Mutating an antibody against a Microbacteriaceae metalloprotease

The target is a metalloprotease from Microbacteriaceae, possibly just one domain of it. The site is a patch of loops and strands that mixes exposed hydrophobic side chains with several arginines.

Target sequence: MIVVISRSGGFAGIRLTWQLRLDDRPDASDWLALIAELPWTEITARAPEPDRYVYTIRCADQTATLSEPQLEGPWRELVTRVQREVPPSPTRRQPGAAH

Starting antibody Fv, VH and VL: VH: QVQLVQSGAEVKKPGSSVKVSCKASGGTLKHYAVHWVRQAPGQGLEWMGIIVPKKGSTYYNQRFKGRVTITADESTSTAYMELSSLRSEDTAVYYCARTPRDEEAEEDEIVWGQGTLVTVSS VL: DIVMTQTPLSLSVTPGQPASISCRSSQSLLLSPGNYALHWYLQKPGQSPQLLIYEASLRYSGVPDRFSGSGSGTDFTLKISRVEAEDVGVYYCMQDLQYPHTFGQGTKLEIK

Structure prediction before any mutation:
Amino acid sequence: MIVVISRSGGFAGIRLTWQLRLDDRPDASDWLALIAELPWTEITARAPEPDRYVYTIRCADQTATLSEPQLEGPWRELVTRVQREVPPSPTRRQPGAAH
Amino acid sequence: QVQLVQSGAEVKKPGSSVKVSCKASGGTLKHYAVHWVRQAPGQGLEWMGIIVPKKGSTYYNQRFKGRVTITADESTSTAYMELSSLRSEDTAVYYCARTPRDEEAEEDEIVWGQGTLVTVSS
Amino acid sequence: DIVMTQTPLSLSVTPGQPASISCRSSQSLLLSPGNYALHWYLQKPGQSPQLLIYEASLRYSGVPDRFSGSGSGTDFTLKISRVEAEDVGVYYCMQDLQYPHTFGQGTKLEIK
Repeated sequence: MIVVISRSGGFAGIRLTWQLRLDDRPDASDWLALIAELPWTEITARAPEPDRYVYTIRCADQTATLSEPQLEGPWRELVTRVQREVPPSPTRRQPGAAH
Repeated sequence: QVQLVQSGAEVKKPGSSVKVSCKASGGTLKHYAVHWVRQAPGQGLEWMGIIVPKKGSTYYNQRFKGRVTITADESTSTAYMELSSLRSEDTAVYYCARTPRDEEAEEDEIVWGQGTLVTVSS
Repeated sequence: DIVMTQTPLSLSVTPGQPASISCRSSQSLLLSPGNYALHWYLQKPGQSPQLLIYEASLRYSGVPDRFSGSGSGTDFTLKISRVEAEDVGVYYCMQDLQYPHTFGQGTKLEIK
């Protein structure tokens, strides 16, 4: 399983992605337990004003899109742990991607 | 490559309104946000507000609340900024800037318009 | 509103010499572990602003490595290790942690 977190928005215009591969990790079961606790179906309604940042969290075939205020509880814990484990990279800027 | 092409310079009287356009030529506003920033002559940059066209949501800097309206038309890939009740201190260059809003944006960079000079004089 | 204070407001530098610009915010700009919502822009004469440094320390694509950013919390620095003639313009720090987004006053860099 690959956990992919992207953060978009802000004025700088840089989308950052954190990618964590769980395959063959000694701590994989701990990560899977955290992912299993995510409330994929119970995301709170968002405020009407534009969010400053928007997060997309992808785990296998599940995807959630969250604003910064919605990133609480187990969502915040997952995102924070991933961000401490791996450095971010800019996304979708491959030299050949636009040909 | 996308370019943000802004409408031409304008000269306005105090008390009137101005509407500046910003067209994403060679691109789209879908999955992006458009910001407006102004710069008075010899002064620094001032952020005015943002629109997310897909959602129609806006946020305005409180300094301009009540006088600024930002709109967008996704079908023409054009954003607009209207400033009402113009004063001499509103004389500035007005910039638009497009930024990625979500993961479906194909480009990950800020793109600026060329700027539009609005002169307010009596 | 988050107030962004730049020092100095004007800088005159001999070509080849280093330059340093300070930016202080009225509150922490911490966005996530190791990431700050603090960016540096350069506006060259007659041009739109261009991004130099994002997230306090990351160089934008195509920006020369003589530019570097550092800092954390409320205190940030942009450094140019060897100033060149093409570096002339006004440098702004800027925060996008919260609305309204705010810029520092700008630092004008001139060659002497």

Every structure and binding effect here is a computational judgment of a modelled interface, with nothing measured. Numbering is sequential along each chain. Binder residues carry VH or VL, and all others belong to the target. Each variant is built on the running best, initially the starting design.

VH E106->D + VL D96->V likely disfavors complex formation, and strongly. VH E106 has no steady contact, but VL D96 hydrogen-bonds to target Y53 and the backbone of F11 and A12. Valine's side chain cannot make such bonds, which is a plausible cause, though the variant yields no reliable structure in which to check.

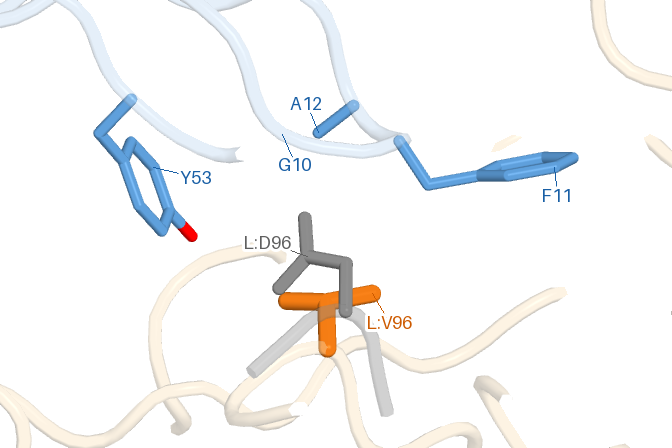
VL D96->V beside target G10, F11, A12 and Y53, with the old side chain gray, the new one orange and target residues blue. Only one of the repeated predictions is pictured each time, with dashes for its possible hydrogen bonds; a bond that most other predictions lack is treated as absent in the text.

According to the prediction, the VH H35->P + VH S57->T variant binds about as well as the running best. The proline rests against target F11 as the histidine does, while the threonine only grazes P50, where the serine packs. The binder shifts, losing some contact with F11 and gaining some with A12, perhaps an even trade. Neither mutation is kept.

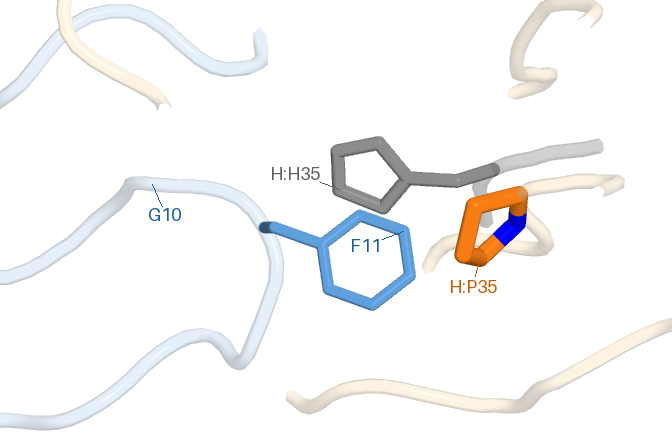
VH H35->P beside target G10 and F11.

Carrying VH V52->L + VH I110->V, the binder is predicted to attach more firmly. The longer leucine keeps the nonpolar contact with target P50, and the smaller valine at VH 110 packs against A12 instead of F11. The resized side chains may fit these loops better, although a salt bridge to R58 disappears and the contacts don't clearly explain the gain. This becomes the running best.

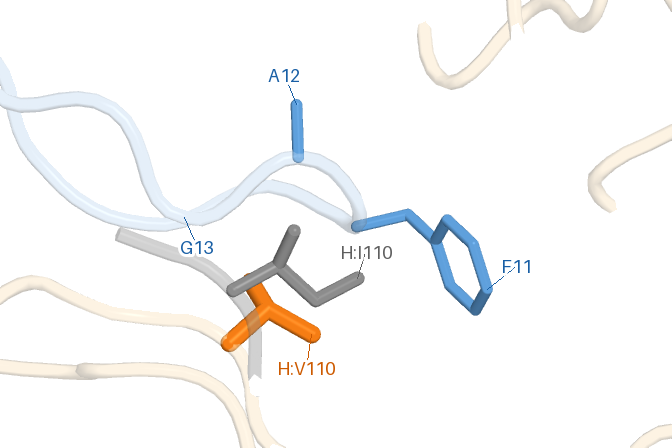
VH I110->V beside target F11, A12 and G13.

With VH R101->Y + VL L31->E, the modelled hold on the target is tighter. The tyrosine gives up arginine's salt bridge to target D51 but keeps the hydrogen bond to its backbone, lies against D51 and V54, and bonds backbone to backbone with G9. VH K55 now pairs with D51 instead. At VL 31, leucine's packing on R7 gives way to salt bridges with R7 and R52, plus a hydrogen bond to Y53. An acid seems to suit this basic patch despite nearby E68. Both mutations carry forward.

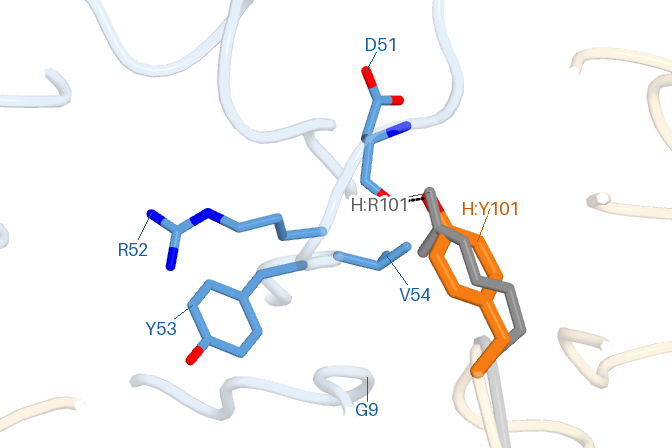
VH R101->Y beside target G9, D51 and V54.

VH E106->D + VL E31->Y is expected to weaken the complex. The tyrosine hydrogen-bonds to target R7 and leans on it, but a neutral ring cannot replace the glutamate's salt bridges to R7 and R52. VH 106 hardly reaches the target in either form, so the lost charge is the likelier explanation. The running best stands.

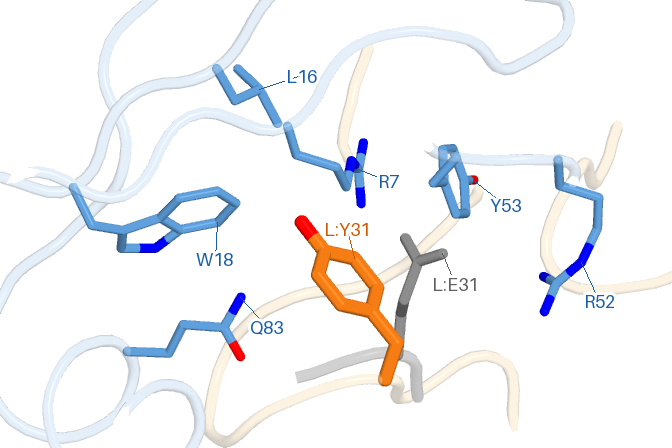
VL E31->Y beside target R7, R52 and Y53.

VH S57->R + VH Y101->N likely disfavors complex formation. The arginine extends its packing to target P48, but the small asparagine only brushes G9, D51 and V54, which the tyrosine engages closely. Salt bridges to D51 and R15 also vanish. The ring may be needed to fill this space, and the pair is dropped.

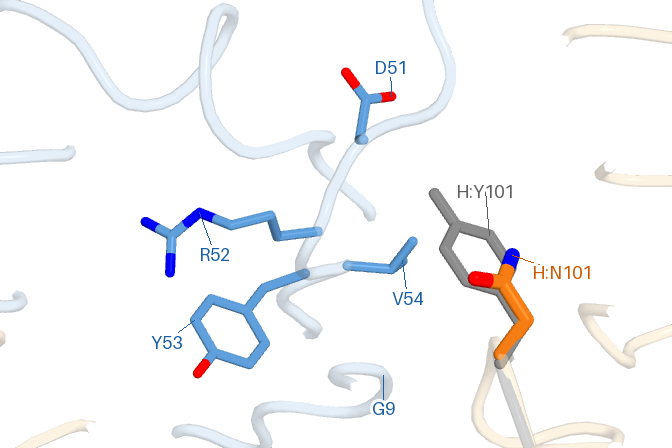
VH Y101->N beside target G9, D51 and V54.

According to the prediction, the VH T58->V + VL Y99->W variant binds much like the running best, which stays in place. VH 58 only skims target P50 either way. Tryptophan covers P50 and R52 as tyrosine does, though without the hydrogen bond to the P50 backbone. That suggests aromatic packing matters more here than the hydroxyl.

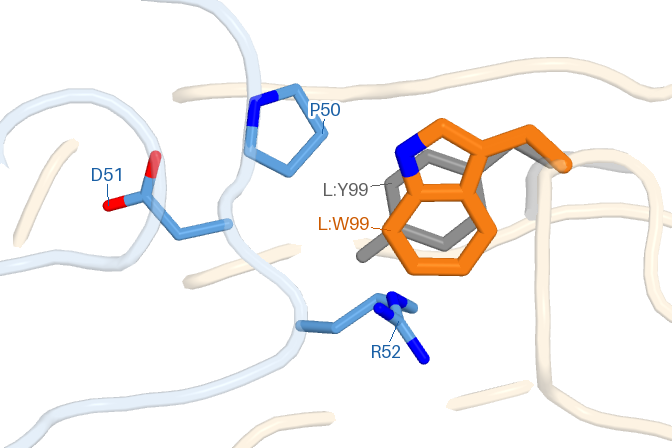
VL Y99->W beside target P50, D51 and R52.

Carrying VH V110->E + VL Y54->W, the binder is expected to attach far less firmly. The tryptophan adds target L16 and P90 to the existing contact with I14, but VL L51 loses I14 and VL E31 loses its salt bridge to R52. The new glutamate sits by nonpolar F11 and A12, where an unpaired charge is probably costly. Either mutation could be responsible, and neither is kept.

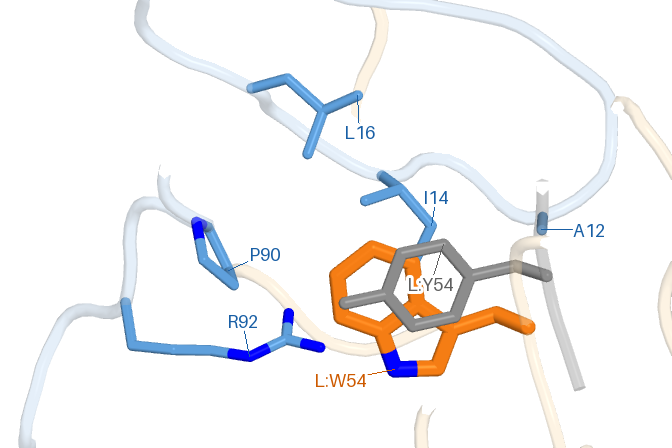
VL Y54->W beside target I14, L16 and P90.

With VH P100->E + VH E106->I, the computed hold is looser. The glutamate trades proline's packing on target R93 for a salt bridge to R15 and a backbone bond to G9, and the isoleucine's backbone bonds to R93. However, VH E103 loses its own bridge to R15, so the new acid may simply displace another. Removing proline may also slacken this CDR-H3 loop. The running best is unchanged.

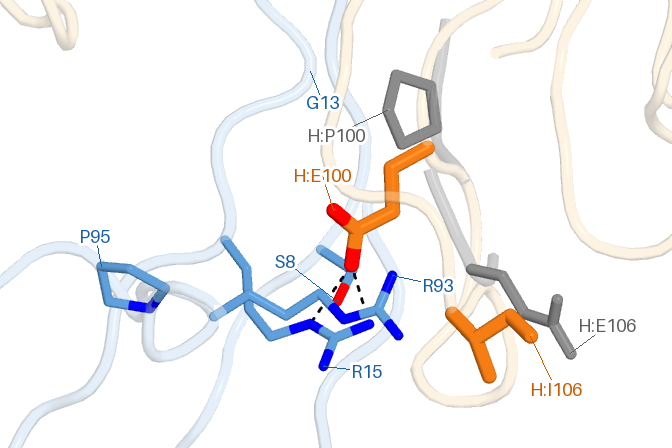
VH P100->E + VH E106->I beside target R15, R93 and P95.

VH T99->N + VL P33->L is expected to weaken the complex. The asparagine swaps packing on target F11 for hydrogen bonds to the G10 and F11 backbone. The leucine meets Y55 and V79 instead of proline's helical partners Q83 and R84, and salt bridges from VH E103 to R15 and VL E31 to R7 break. The rearrangement apparently costs more than it gains, and the variant is set aside.

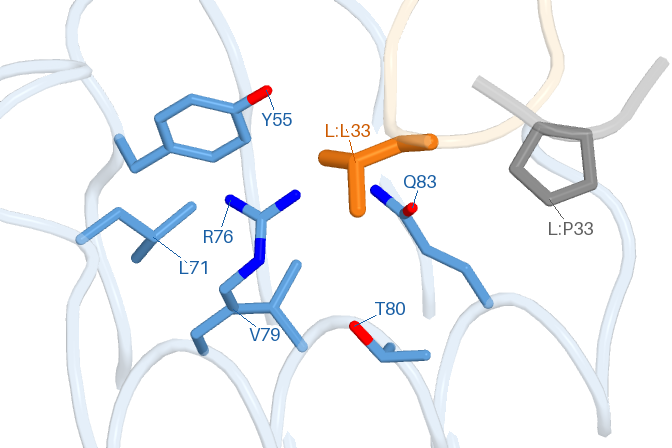
VL P33->L beside target Y55, V79 and Q83, with the old binder laid onto the new pose.

VH E103->L + VL M94->Y likely disfavors complex formation by a wide margin. Leucine removes the charge that pairs with target R15, and tyrosine puts a rigid ring where flexible methionine fits against F11. Lost attraction and crowding are both reasonable guesses, but the binder cannot be placed with confidence, so its new contacts are unknown. Both mutations are discarded.

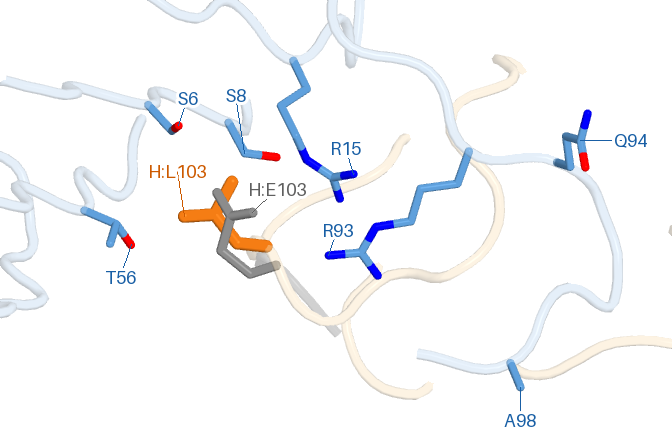
VH E103->L beside target R15, T56 and R93.

According to the prediction, the VH Y101->T + VL Y99->T variant binds far worse than the running best. Threonine at VH 101 scarcely reaches target G9 and V54 and loses the bond to the D51 backbone. At VL 99 it touches D51 in place of P50 and R52. Short side chains probably cannot cover the surface these two rings do, and the pair is dropped.

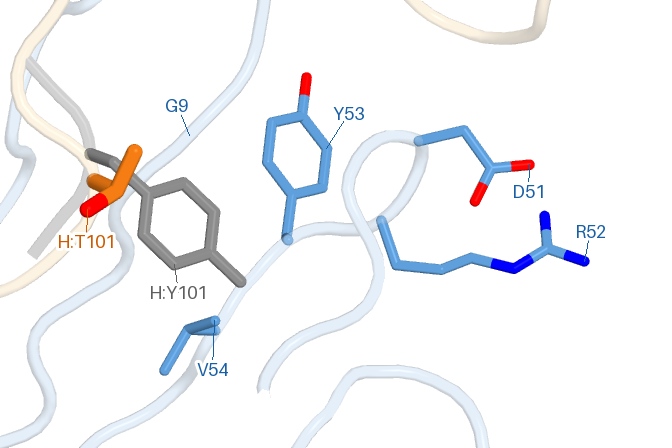
VH Y101->T beside target G9, D51 and V54.

Carrying VH S57->I + VH V110->I, the binder is predicted to attach much less firmly. Isoleucine at VH 57 spreads across target P48, E49 and P50, where serine meets only P50. The restored isoleucine at VH 110 has only glancing contact, as valine does. VH Y101 loses its bond to the D51 backbone, but the contacts don't account for so large a drop. The running best stays.

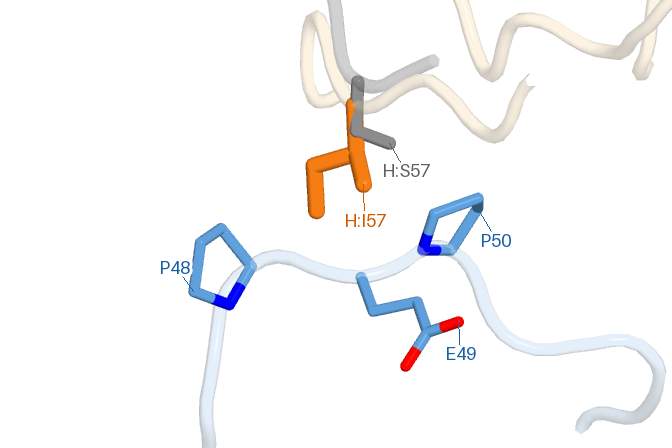
VH S57->I beside target P48, E49 and P50.

With VH T99->A + VL L97->H, the modelled hold is tighter. Alanine draws back from target F11, where threonine packs, while histidine keeps leucine's backbone bond to R52. Elsewhere VH V110 settles onto A12 and the VH D102 backbone bonds to R93, though VL E31 loses its bridge to R7 and its contact with Y53. Extra room may help the F11 loop seat, but neither mutation is tested alone. This becomes the running best.

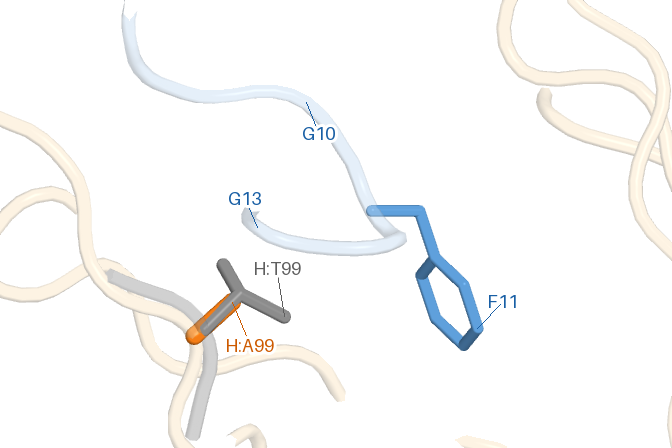
VH T99->A beside target G10, F11 and G13.

VH S57->I + VL Y99->A is expected to weaken the complex. The isoleucine reaches target P48 instead of E49. The alanine touches D51 but gives up tyrosine's packing on R52 and its bond to the P50 backbone, and VH K55 and VH Y101 lose their bonds to D51. The grip on this loop seems disturbed again, and neither mutation is kept.

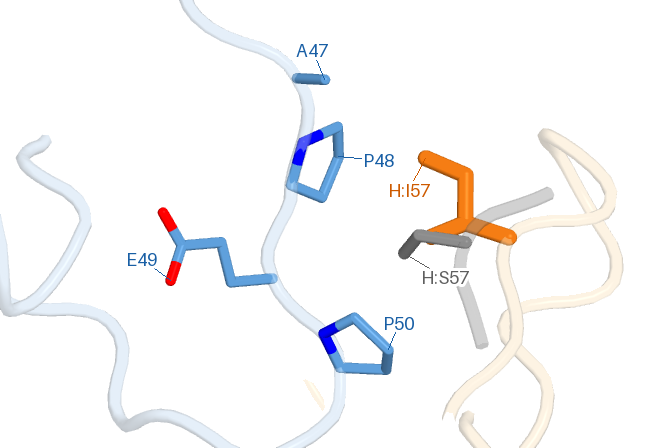
VH S57->I beside target A47, P48, E49 and P50.

VH A105->E + VH E106->F likely disfavors complex formation. The new glutamate gains a salt bridge to target R15, but the phenylalanine loses the packing on P95 and merely grazes R93. VH P100 and VH D102 also let go of R93. Another acid at R15 apparently fails to repay those losses, so the running best stands.

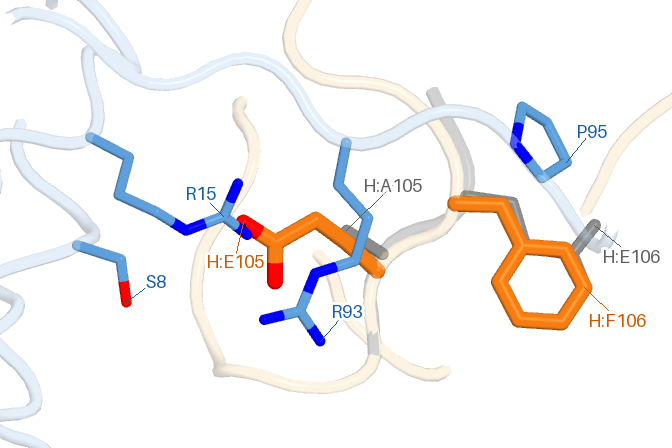
VH A105->E + VH E106->F beside target R15, R93 and P95.

The overall best design carries VH V52->L + VH T99->A + VH R101->Y + VH I110->V + VL L31->E + VL L97->H. It is predicted to bind far better than the start, with a confidently modelled interface.

Final sequence: VH: QVQLVQSGAEVKKPGSSVKVSCKASGGTLKHYAVHWVRQAPGQGLEWMGIILPKKGSTYYNQRFKGRVTITADESTSTAYMELSSLRSEDTAVYYCARAPYDEEAEEDEVVWGQGTLVTVSS VL: DIVMTQTPLSLSVTPGQPASISCRSSQSLLESPGNYALHWYLQKPGQSPQLLIYEASLRYSGVPDRFSGSGSGTDFTLKISRVEAEDVGVYYCMQDHQYPHTFGQGTKLEIK

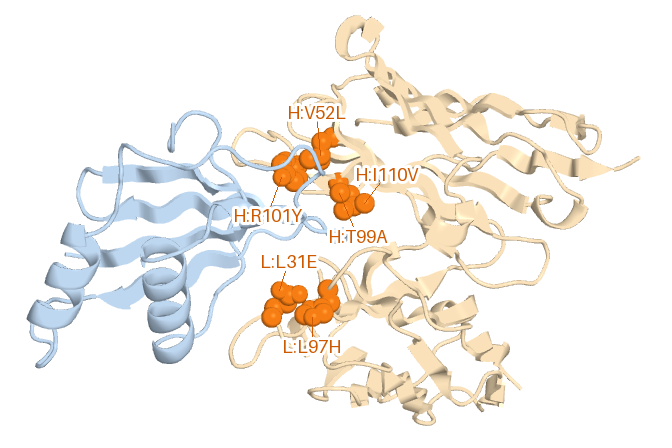
The whole final complex, with the target pale blue, the binder pale orange and side chains that differ from the start as orange spheres.

The predictions favor a binder that encloses target F11 in a largely hydrophobic pocket between the chains, lined by VH H35, VH V37, VH W47, VH W112, VL Y41, VL M94, VL H101 and VL F103. VL D96 holds the F11 backbone, with small nonpolar residues nearby at VH 99 and VH 110. Along target P50 to V54, they favor aromatic rings at VH 101 and VL 99. Leucine at VH 52 and histidine at VL 97 also fit, though each shares its gain with a partner mutation. Around this core, they favor acids facing the target's arginines: VL E31 with R52, VL E55 with R7, VH E103 with R15, and VH D108 with R92 and R93.

Because the mutations come in pairs, the cautions are inferences. The predictions argue against shrinking the two aromatic residues, adding bulk or charge beside F11, placing a large side chain at VH 57, or removing acids that already have partners. They also give no reward to extra acids at R15, where each new salt bridge comes with losses elsewhere.